Interviewer: The target is a DUF433 domain-containing protein from Chloroflexota: MPELKEARALYSTWREQLRSGPVILQEEDEEPWGVILPYRQFRQMQEAPTSHPYITRVPGRRGGRAVIRGTGITVALIARLYKAGDTIDEILESYPHLQPSWIYDAIGYYLDHRDEIEREIQENRLEALSERHHFTVDERGFVHFLASDELD

The starting design is a 70-residue minibinder: MSRRERDRAAVQAIVDEAVALARRSGLEDRARQFERMARRIFDATDGEIPLDDFELLLELREELRDEAEQ

In silico complex, binder last:
Amino acid sequence: MPELKEARALYSTWREQLRSGPVILQEEDEEPWGVILPYRQFRQMQEAPTSHPYITRVPGRRGGRAVIRGTGITVALIARLYKAGDTIDEILESYPHLQPSWIYDAIGYYLDHRDEIEREIQENRLEALSERHHFTVDERGFVHFLASDELD
Amino acid sequence: MSRRERDRAAVQAIVDEAVALARRSGLEDRARQFERMARRIFDATDGEIPLDDFELLLELREELRDEAEQ
């Protein structure tokens, strides 16, 4: 069993080797079984990658919802605008720091993960309606605001 | 005032609040987004307000409020 002094010596060696990149742990002619990474690199890998290169999840950010990498813009927001009929150019006018390919990737993620994103859209809707608005919805789906004398 | 006029005024008040918040927060692109949305709502349905558009307006206002708070 390695002693504490031997473990400390190994840490010094790994720090030196890690300056050149990750250290792959592997016996000859076997699959790699581990890796030693700089802590900063490990933190960056804590992003939860998806099948979509510009879409990621970051624990503790936006509730872990899918976002465009490097932004706080959720796939649900992009999907909501897309469903409302916004063009890519209109989305870019509102969010000029995005790229077209990122928006298309977000739409693609939505189309591949409809149940996930539709649930998030519904949650956003409920949060947005938590502030009371005195309105009714008619049978055709149109909103009508109540006068103060119509309120109970 | 007619129901249609009341409904338009209520939505316009929400839009005006959001535009004012966006501009005082330095978020001019978001202010223009709300102005475009208002135009789309009022032009497309002869002044009637689809529930889906109203909900989107409120969702974008909440996103703006979060953005403005940092």
């Amino acid at each position: 069993m390695p002693e504490l002094k031997e473990a400390r010596a190994l840490y010094s060696t790994w720090r030196e080797q890690l300056r050149s990149g990750p250290v792959i742990l592997q016996e000859e002619d076997e699959e790699p079984w581990g890796v030693i990474l700089p802590y900063r690199q490990f933190r960056q890998m804590q992003e939860a990658p998806t099948s979509h290169p510009y879409i990621t999840r970051v624990p503790g950010r936006r509730g872990g919802r899918a976002v465009i990498r490097g932004t706080g813009i959720t796939v649900a927001l992009i999907a909501r605008l897309y469903k409302a009929g916004d063009t890519i150019d209109e989305i870019l006018e509102s969010y000029p720091h995005l790229q077209p390919s990122w928006i298309y990737d977000a739409i693609g993620y939505y189309l591949d993960h409809r149940d996930e994103i539709e649930r998030e859209i519904q949650e956003n809707r409920l949060e947005a309606l938590s502030e009371r608005h005195h309105f009714t919805v008619d049978e055709r789906g149109f909103v009508h605001f109540l006068a103060s004398d119509e309120l109970d | 005032m007619s129901r249609r006029e009341r409904d338009r005024a209520a939505v316009q008040a929400i839009v005006d609040e959001a535009v004012a918040l966006a501009r005082r927060s330095g978020l001019e692109d978001r202010a223009r987004q709300f102005e475009r949305m208002a135009r789309r709502i009022f032009d497309a349905t002869d002044g009637e307000i689809p529930l889906d558009d109203f909900e989107l307006l409120l969702e974008l206002r909440e996103e703006l409020r979060d953005e403005a708070e940092q």

Where do they meet?

Designer: Binder helix 1 and a loop lie against the target's strand around Phe142 to Phe145. Helices 2 and 3 meet target helices bearing Arg80, Leu81, Ser94 and Arg125. Every structure and outcome here is a model's prediction, unverified by measurement. Each step alters the parent sequence, the best design so far.

Interviewer: How would you characterise Ala10Val, Glu59Tyr and Leu60Tyr?

Designer: Very unfavourable: predicted binding collapses, leaving no reliable pose. In the parent, Ala10 touches target Phe145, Glu59 pairs with target Arg80, and Leu60 rests on target Leu81. Lost charge or added bulk could be responsible.

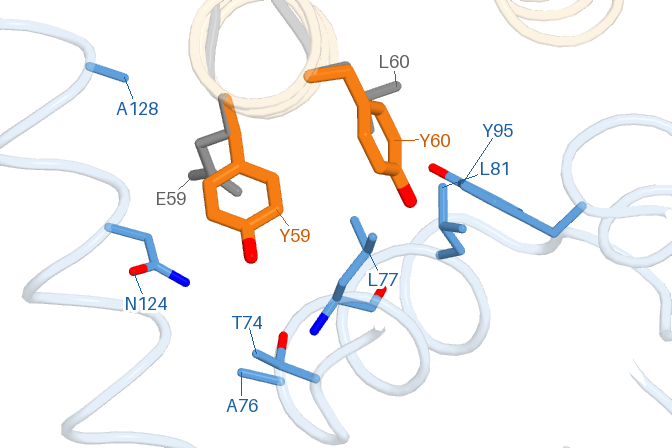
Glu59Tyr and Leu60Tyr, overlaid on the parent's pose near target Leu77 and Leu81, with old side chains gray, new ones orange and target residues blue. Here and below, any dashes link polar atoms that lie close in one sampled model; the discussion ignores those that don't recur across predictions.

Interviewer: What do Glu48Met, Asp52Glu, Arg61Tyr and Glu63Asp do?

Designer: Negative, in the prediction. Salt bridges to target Arg140, Arg80, Glu131 and Arg62 disappear, respectively, though Met48 still touches target Phe142. Their combined loss may explain it.

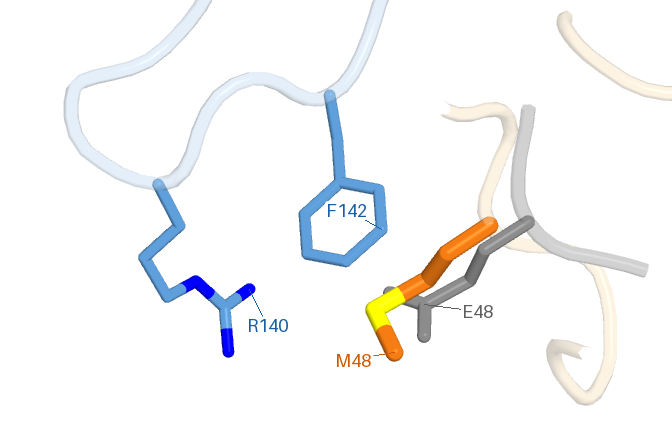
Glu48Met beside target Arg140 and Phe142.

Interviewer: Are Ala10Asn, Arg36Asn, Phe54Met and Glu59Leu harmful or helpful?

Designer: Harmful, the model suggests. Asn10 and Met54 still reach target Phe145, but the short Asn36 lets go of target Glu93 and Ser94. Leu59 trades the target Arg80 salt bridge for contact with Leu77, perhaps a poor exchange.

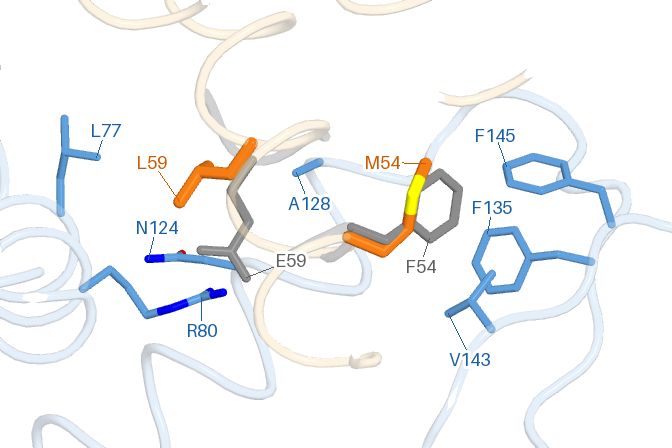
Phe54Met and Glu59Leu among target Leu77, Arg80, Phe135 and Phe145.

Interviewer: Are Arg3Lys and Leu51Gln likely to hurt?

Designer: Yes, they are predicted to. Lys3 leaves target His144. At the start of helix 3, Gln51 keeps the backbone hydrogen bond to target Gly141 but loses Val143. An amide probably suits this greasy patch poorly.

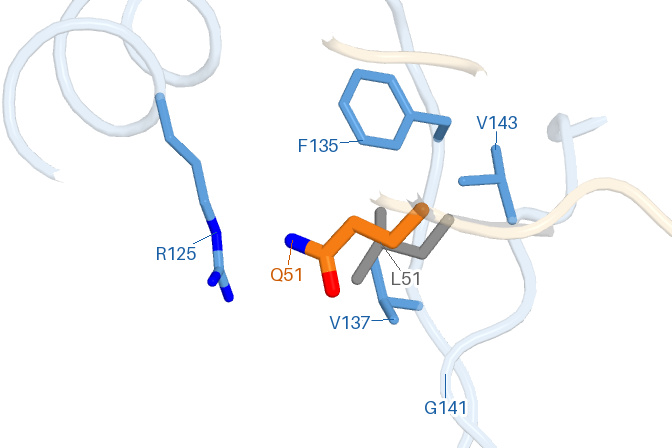
Leu51Gln near target Val137, Gly141 and Val143.

Interviewer: Do Arg3Tyr, Gln33Lys and Leu51Asn give a tighter or looser binder?

Designer: Looser, as modelled, although Lys33 gains a salt bridge to target Asp86. Tyr3 also leaves target His144. Asn51 retains leucine's contacts but again puts a polar group against the target's valines. Either could be costly.

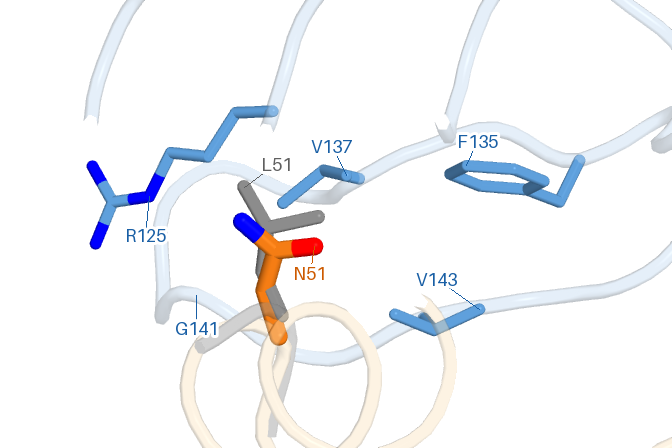
Leu51Asn near target Val137 and Val143.

Interviewer: If I introduce Arg3Gln, Asp29Gly, Ile49Val and Glu63Gln, does binding go down?

Designer: No, predicted binding goes up, and this becomes the parent sequence. Gln3 keeps target His144 and adds a hydrogen bond to Phe145's backbone. Gln63 exchanges a salt bridge with target Arg62 for a hydrogen bond to Tyr95. Val49 preserves backbone pairing with target Val143, while Gly29 largely withdraws from target Ser94. The new hydrogen bonds may help, but no swap is isolated.

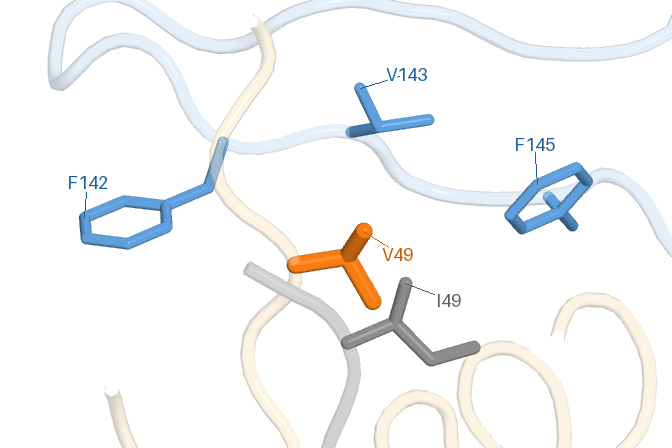
Ile49Val beside target Phe142, Val143 and Phe145.

Interviewer: What is the effect of Gly29Trp and Leu60Lys?

Designer: Strongly unfavourable in the model, which finds no convincing pose. Tryptophan may crowd target Glu93 and Ser94, which glycine only grazed. Lysine may bring charge too near target Leu77 and Leu81.

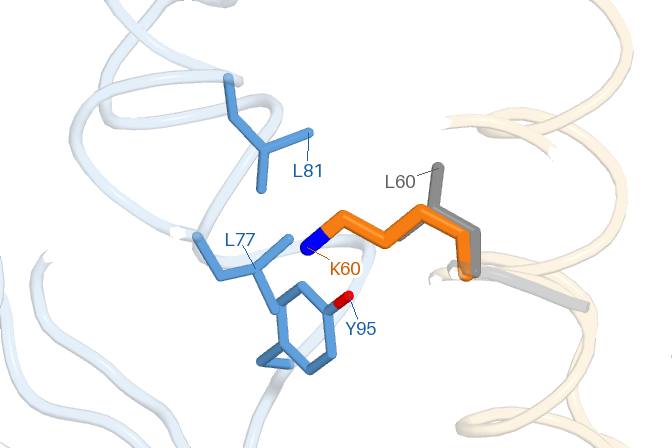
Leu60Lys, overlaid on the parent's pose near target Leu77, Leu81 and Tyr95.

Interviewer: What is the verdict on Asp53Arg and Glu55Ser?

Designer: Positive, by prediction, so both carry forward. Ser55 replaces a salt bridge to target Arg80 with a hydrogen bond, and binder Asp52 now pairs with that arginine. Asp53 only brushed it, and Arg53 has no stable partner. Thinning the cluster of acids may let Asp52 settle better.

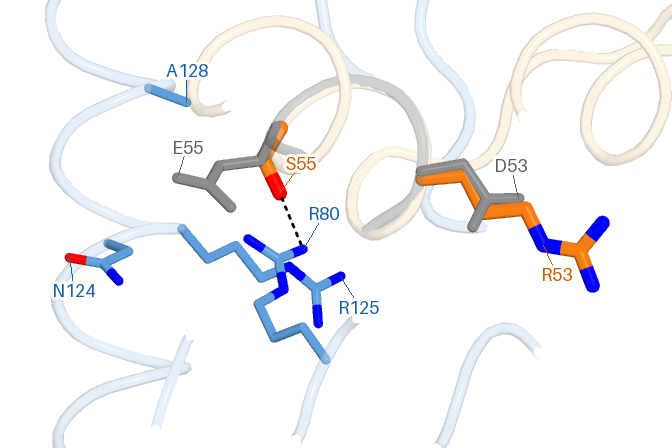
Glu55Ser and Asp53Arg near target Arg80 and Arg125.

Interviewer: Do Thr45Asn, Glu48Arg and Asp66Glu help or harm the complex?

Designer: They help, according to the model, and join the parent sequence. Glu66 reaches target Arg62, which the shorter aspartate did not, and binder Met37 and Arg53 now touch target Ala84. Loop residues 45 and 48 stay on target Phe142. These gains apparently outweigh Arg48 facing a like charge, target Arg140, where glutamate made a salt bridge.

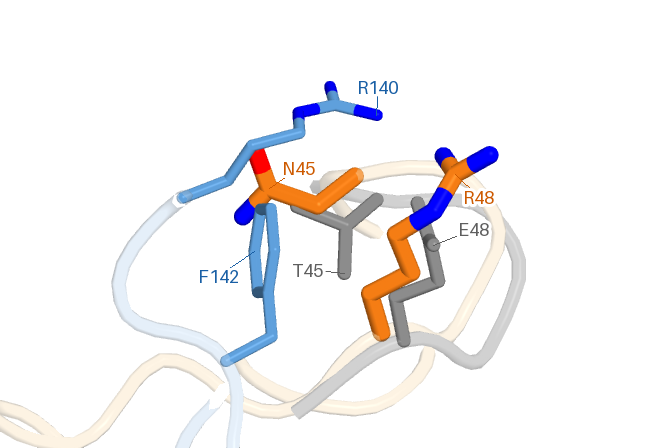
Glu48Arg and Thr45Asn beside target Arg140 and Phe142.

Interviewer: Would Met37Arg and Arg53Lys hurt the interaction?

Designer: Yes, that is the prediction. Both positions leave target Ala84. Arg37 pairs with target Asp86 instead, but binder Arg40 loses its hold on target Gly85, possibly because the arginines compete.

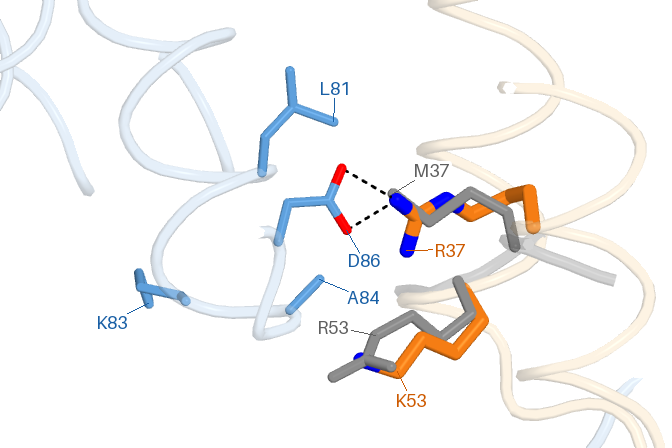
Met37Arg and Arg53Lys near target Ala84 and Asp86.

Interviewer: Is binding tighter or looser with Asp7Glu, Ala10Leu, Leu60Asn and Glu66Met?

Designer: Looser, in the computed complex. Leu10 still touches target Phe145, but Glu7 loses the hydrogen bond to its backbone. Asn60 abandons target Leu77 and Leu81 to hydrogen-bond with Tyr95, and Met66 cannot pair with target Arg62. Any of these losses could matter.

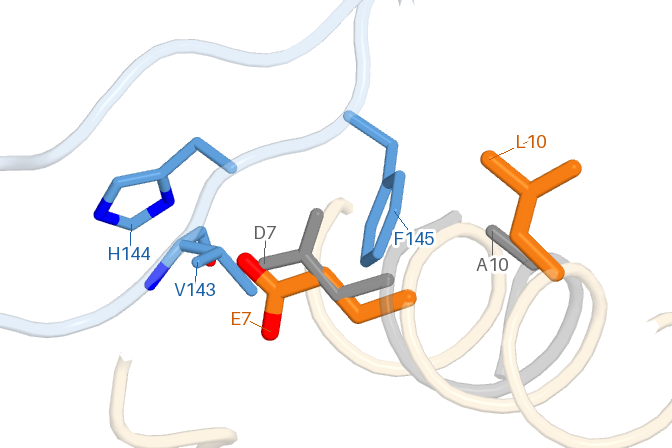
Asp7Glu and Ala10Leu beside target His144 and Phe145.

Interviewer: And does binding drop with Met37Gln, Arg48Glu and Phe54Leu?

Designer: No, it is predicted to hold about steady, and the parent stays. Gln37 only grazes target Ala84. Glu48 regains target Arg140 but nears the like-charged Asp138. Leu54 covers target Phe135, Val143 and Phe145 as phenylalanine did, suggesting a ring is optional.

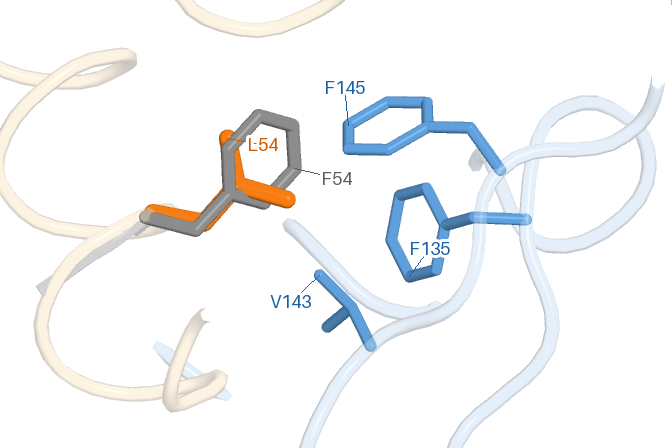
Phe54Leu against target Phe135, Val143 and Phe145.

Interviewer: How would you describe Arg36Lys, Ser55Arg and Glu66Asp?

Designer: Very unfavourable: modelled binding suffers badly. Arg55 puts positive charge beside target Arg80, where serine made a hydrogen bond, so repulsion is plausible. Lys36 keeps target Asp86 but loses Ser94, and Asp66 falls short of target Arg62.

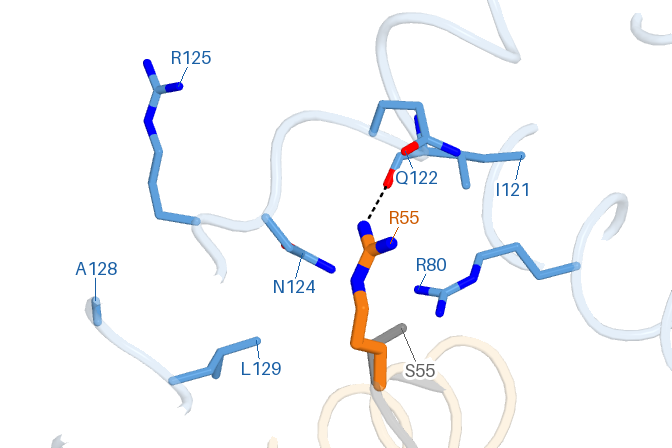
Ser55Arg among target Arg80, Ile121 and Arg125.

Interviewer: What about Arg6Asn, Ser55Pro and Leu60Met?

Designer: Negative, and by a wide predicted margin. Pro55 cannot hydrogen-bond to target Arg80 and may distort helix 3; binder Asp52 loses its salt bridges to target Arg80 and Arg125. Met60 keeps target Leu81 but not Leu77. Asn6 trades packing on target Phe145 and Ala147 for a hydrogen bond to Phe145's backbone.

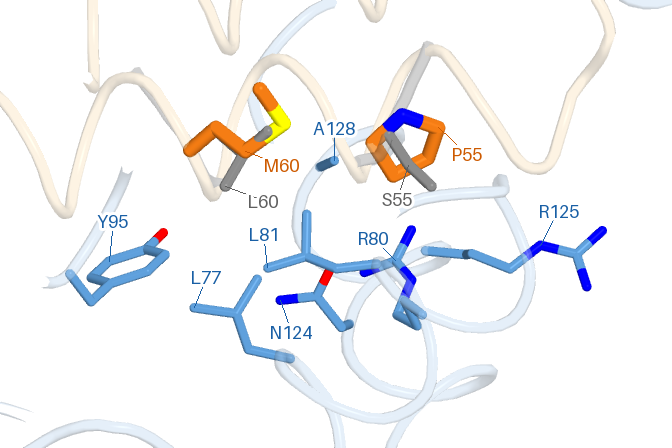
Ser55Pro and Leu60Met near target Leu77, Arg80, Leu81 and Arg125.

Interviewer: Are Val11Arg, Arg30Tyr and Gln63Ile helpful or harmful?

Designer: Very harmful, the model predicts. Arg11 rests more fully on target Phe145, but Tyr30 leaves target Ser94 and Tyr95. Ile63 touches target Arg62 instead of hydrogen-bonding to Tyr95. Releasing that tyrosine may be the main cost.

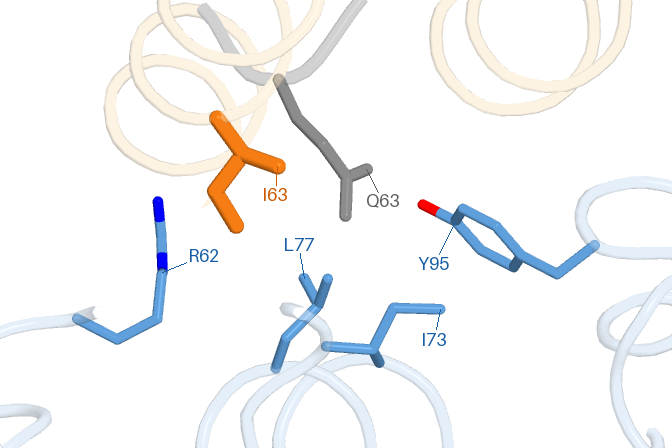
Gln63Ile near target Arg62 and Tyr95.

Interviewer: Are Val11Ile, Pro50Phe, Glu59Gln and Leu60Asp likely to weaken the interaction?

Designer: Yes, the predicted loss is large, despite Ile11 and Phe50 adding contact with the target strand. Gln59 reduces the target Arg80 salt bridge to a hydrogen bond. Asp60 leaves the target's leucines for Tyr95, and a charge beside that nonpolar patch is probably costly.

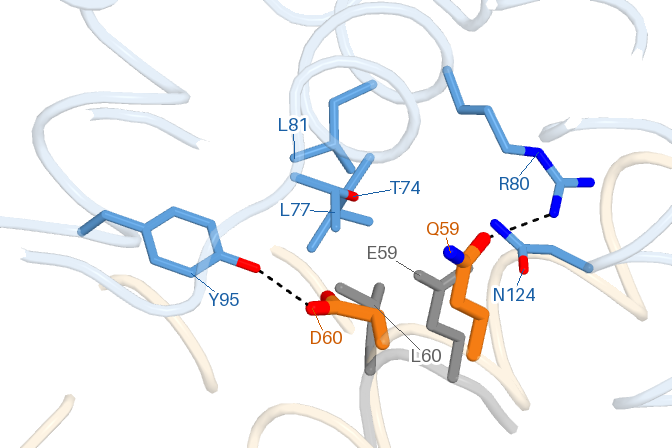
Glu59Gln and Leu60Asp near target Leu77, Arg80, Leu81 and Tyr95.

Interviewer: Relative to the parent, are Gly29Ser and Val49Leu tighter or looser?

Designer: Looser, as predicted. Ser29 gains a hydrogen bond to target Ser94's backbone, and Leu49 adds target Phe145 while still pairing with Val143. Binder Arg30 and Arg32 lose target Ser94 and Glu93, respectively, but the contacts give no clear explanation.

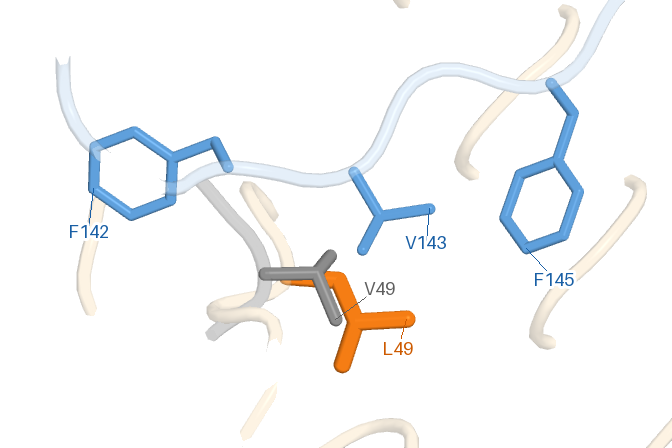
Val49Leu beside target Val143 and Phe145.

Interviewer: If I introduce Arg32Tyr, Asp52Asn, Leu56Ile and Glu67Arg, does binding fall?

Designer: Yes, steeply in the prediction. Neutral Asn52 still touches target Arg80 and Arg125 but forfeits both salt bridges, and Tyr32 forfeits one to target Glu93. Ile56 stays on target Arg80, while position 67 remains marginal. Lost charge pairing seems the likeliest cause.

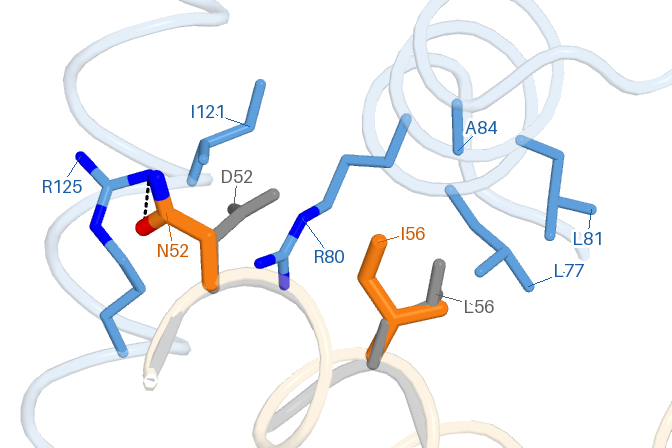
Asp52Asn and Leu56Ile near target Arg80 and Arg125.

Interviewer: Which design comes out best?

Designer: The one combining Arg3Gln, Asp29Gly, Thr45Asn, Glu48Arg, Ile49Val, Asp53Arg, Glu55Ser, Glu63Gln and Asp66Glu. It has a confidently modelled interface and is predicted to bind far better than the start: MSQRERDRAAVQAIVDEAVALARRSGLEGRARQFERMARRIFDANDGRVPLDRFSLLLELREQLREEAEQ

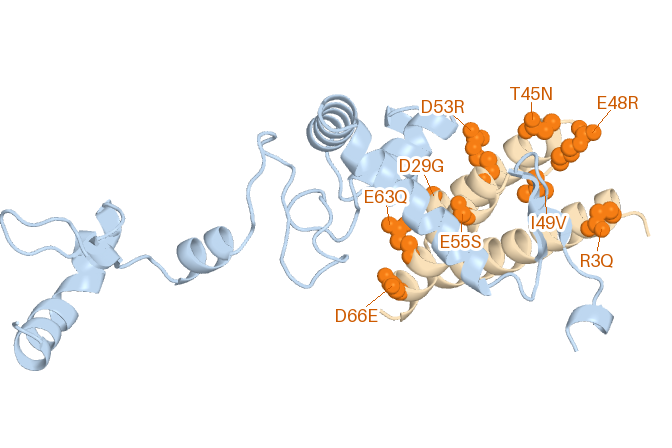
The final complex, with the target pale blue, the binder pale orange and side chains that differ from the start as orange spheres.

Interviewer: What does this target want from a binder?

Designer: Swaps came in groups, so individual preferences are inferred. Along the target strand, the predictions favour backbone pairing from binder positions 49 and 51, leucine at 51, phenylalanine or leucine at 54, and Gln3 and Asp7 against target His144 and Phe145.

Around target Arg80 and Arg125, they favour acids at 52 and 59, with a small serine at 55. Leu60 covers target Leu77 and Leu81, Gln63 hydrogen-bonds to target Tyr95, and Glu66 reaches target Arg62. On helix 2, arginines at 32, 36 and 40 suit target Glu93, Asp86 and Glu90.

They argue against polar residues at 51, arginine or proline at 55, neutralising 52 or 59, enlarging Gly29 and replacing Leu60, since every variant without that leucine fares worse.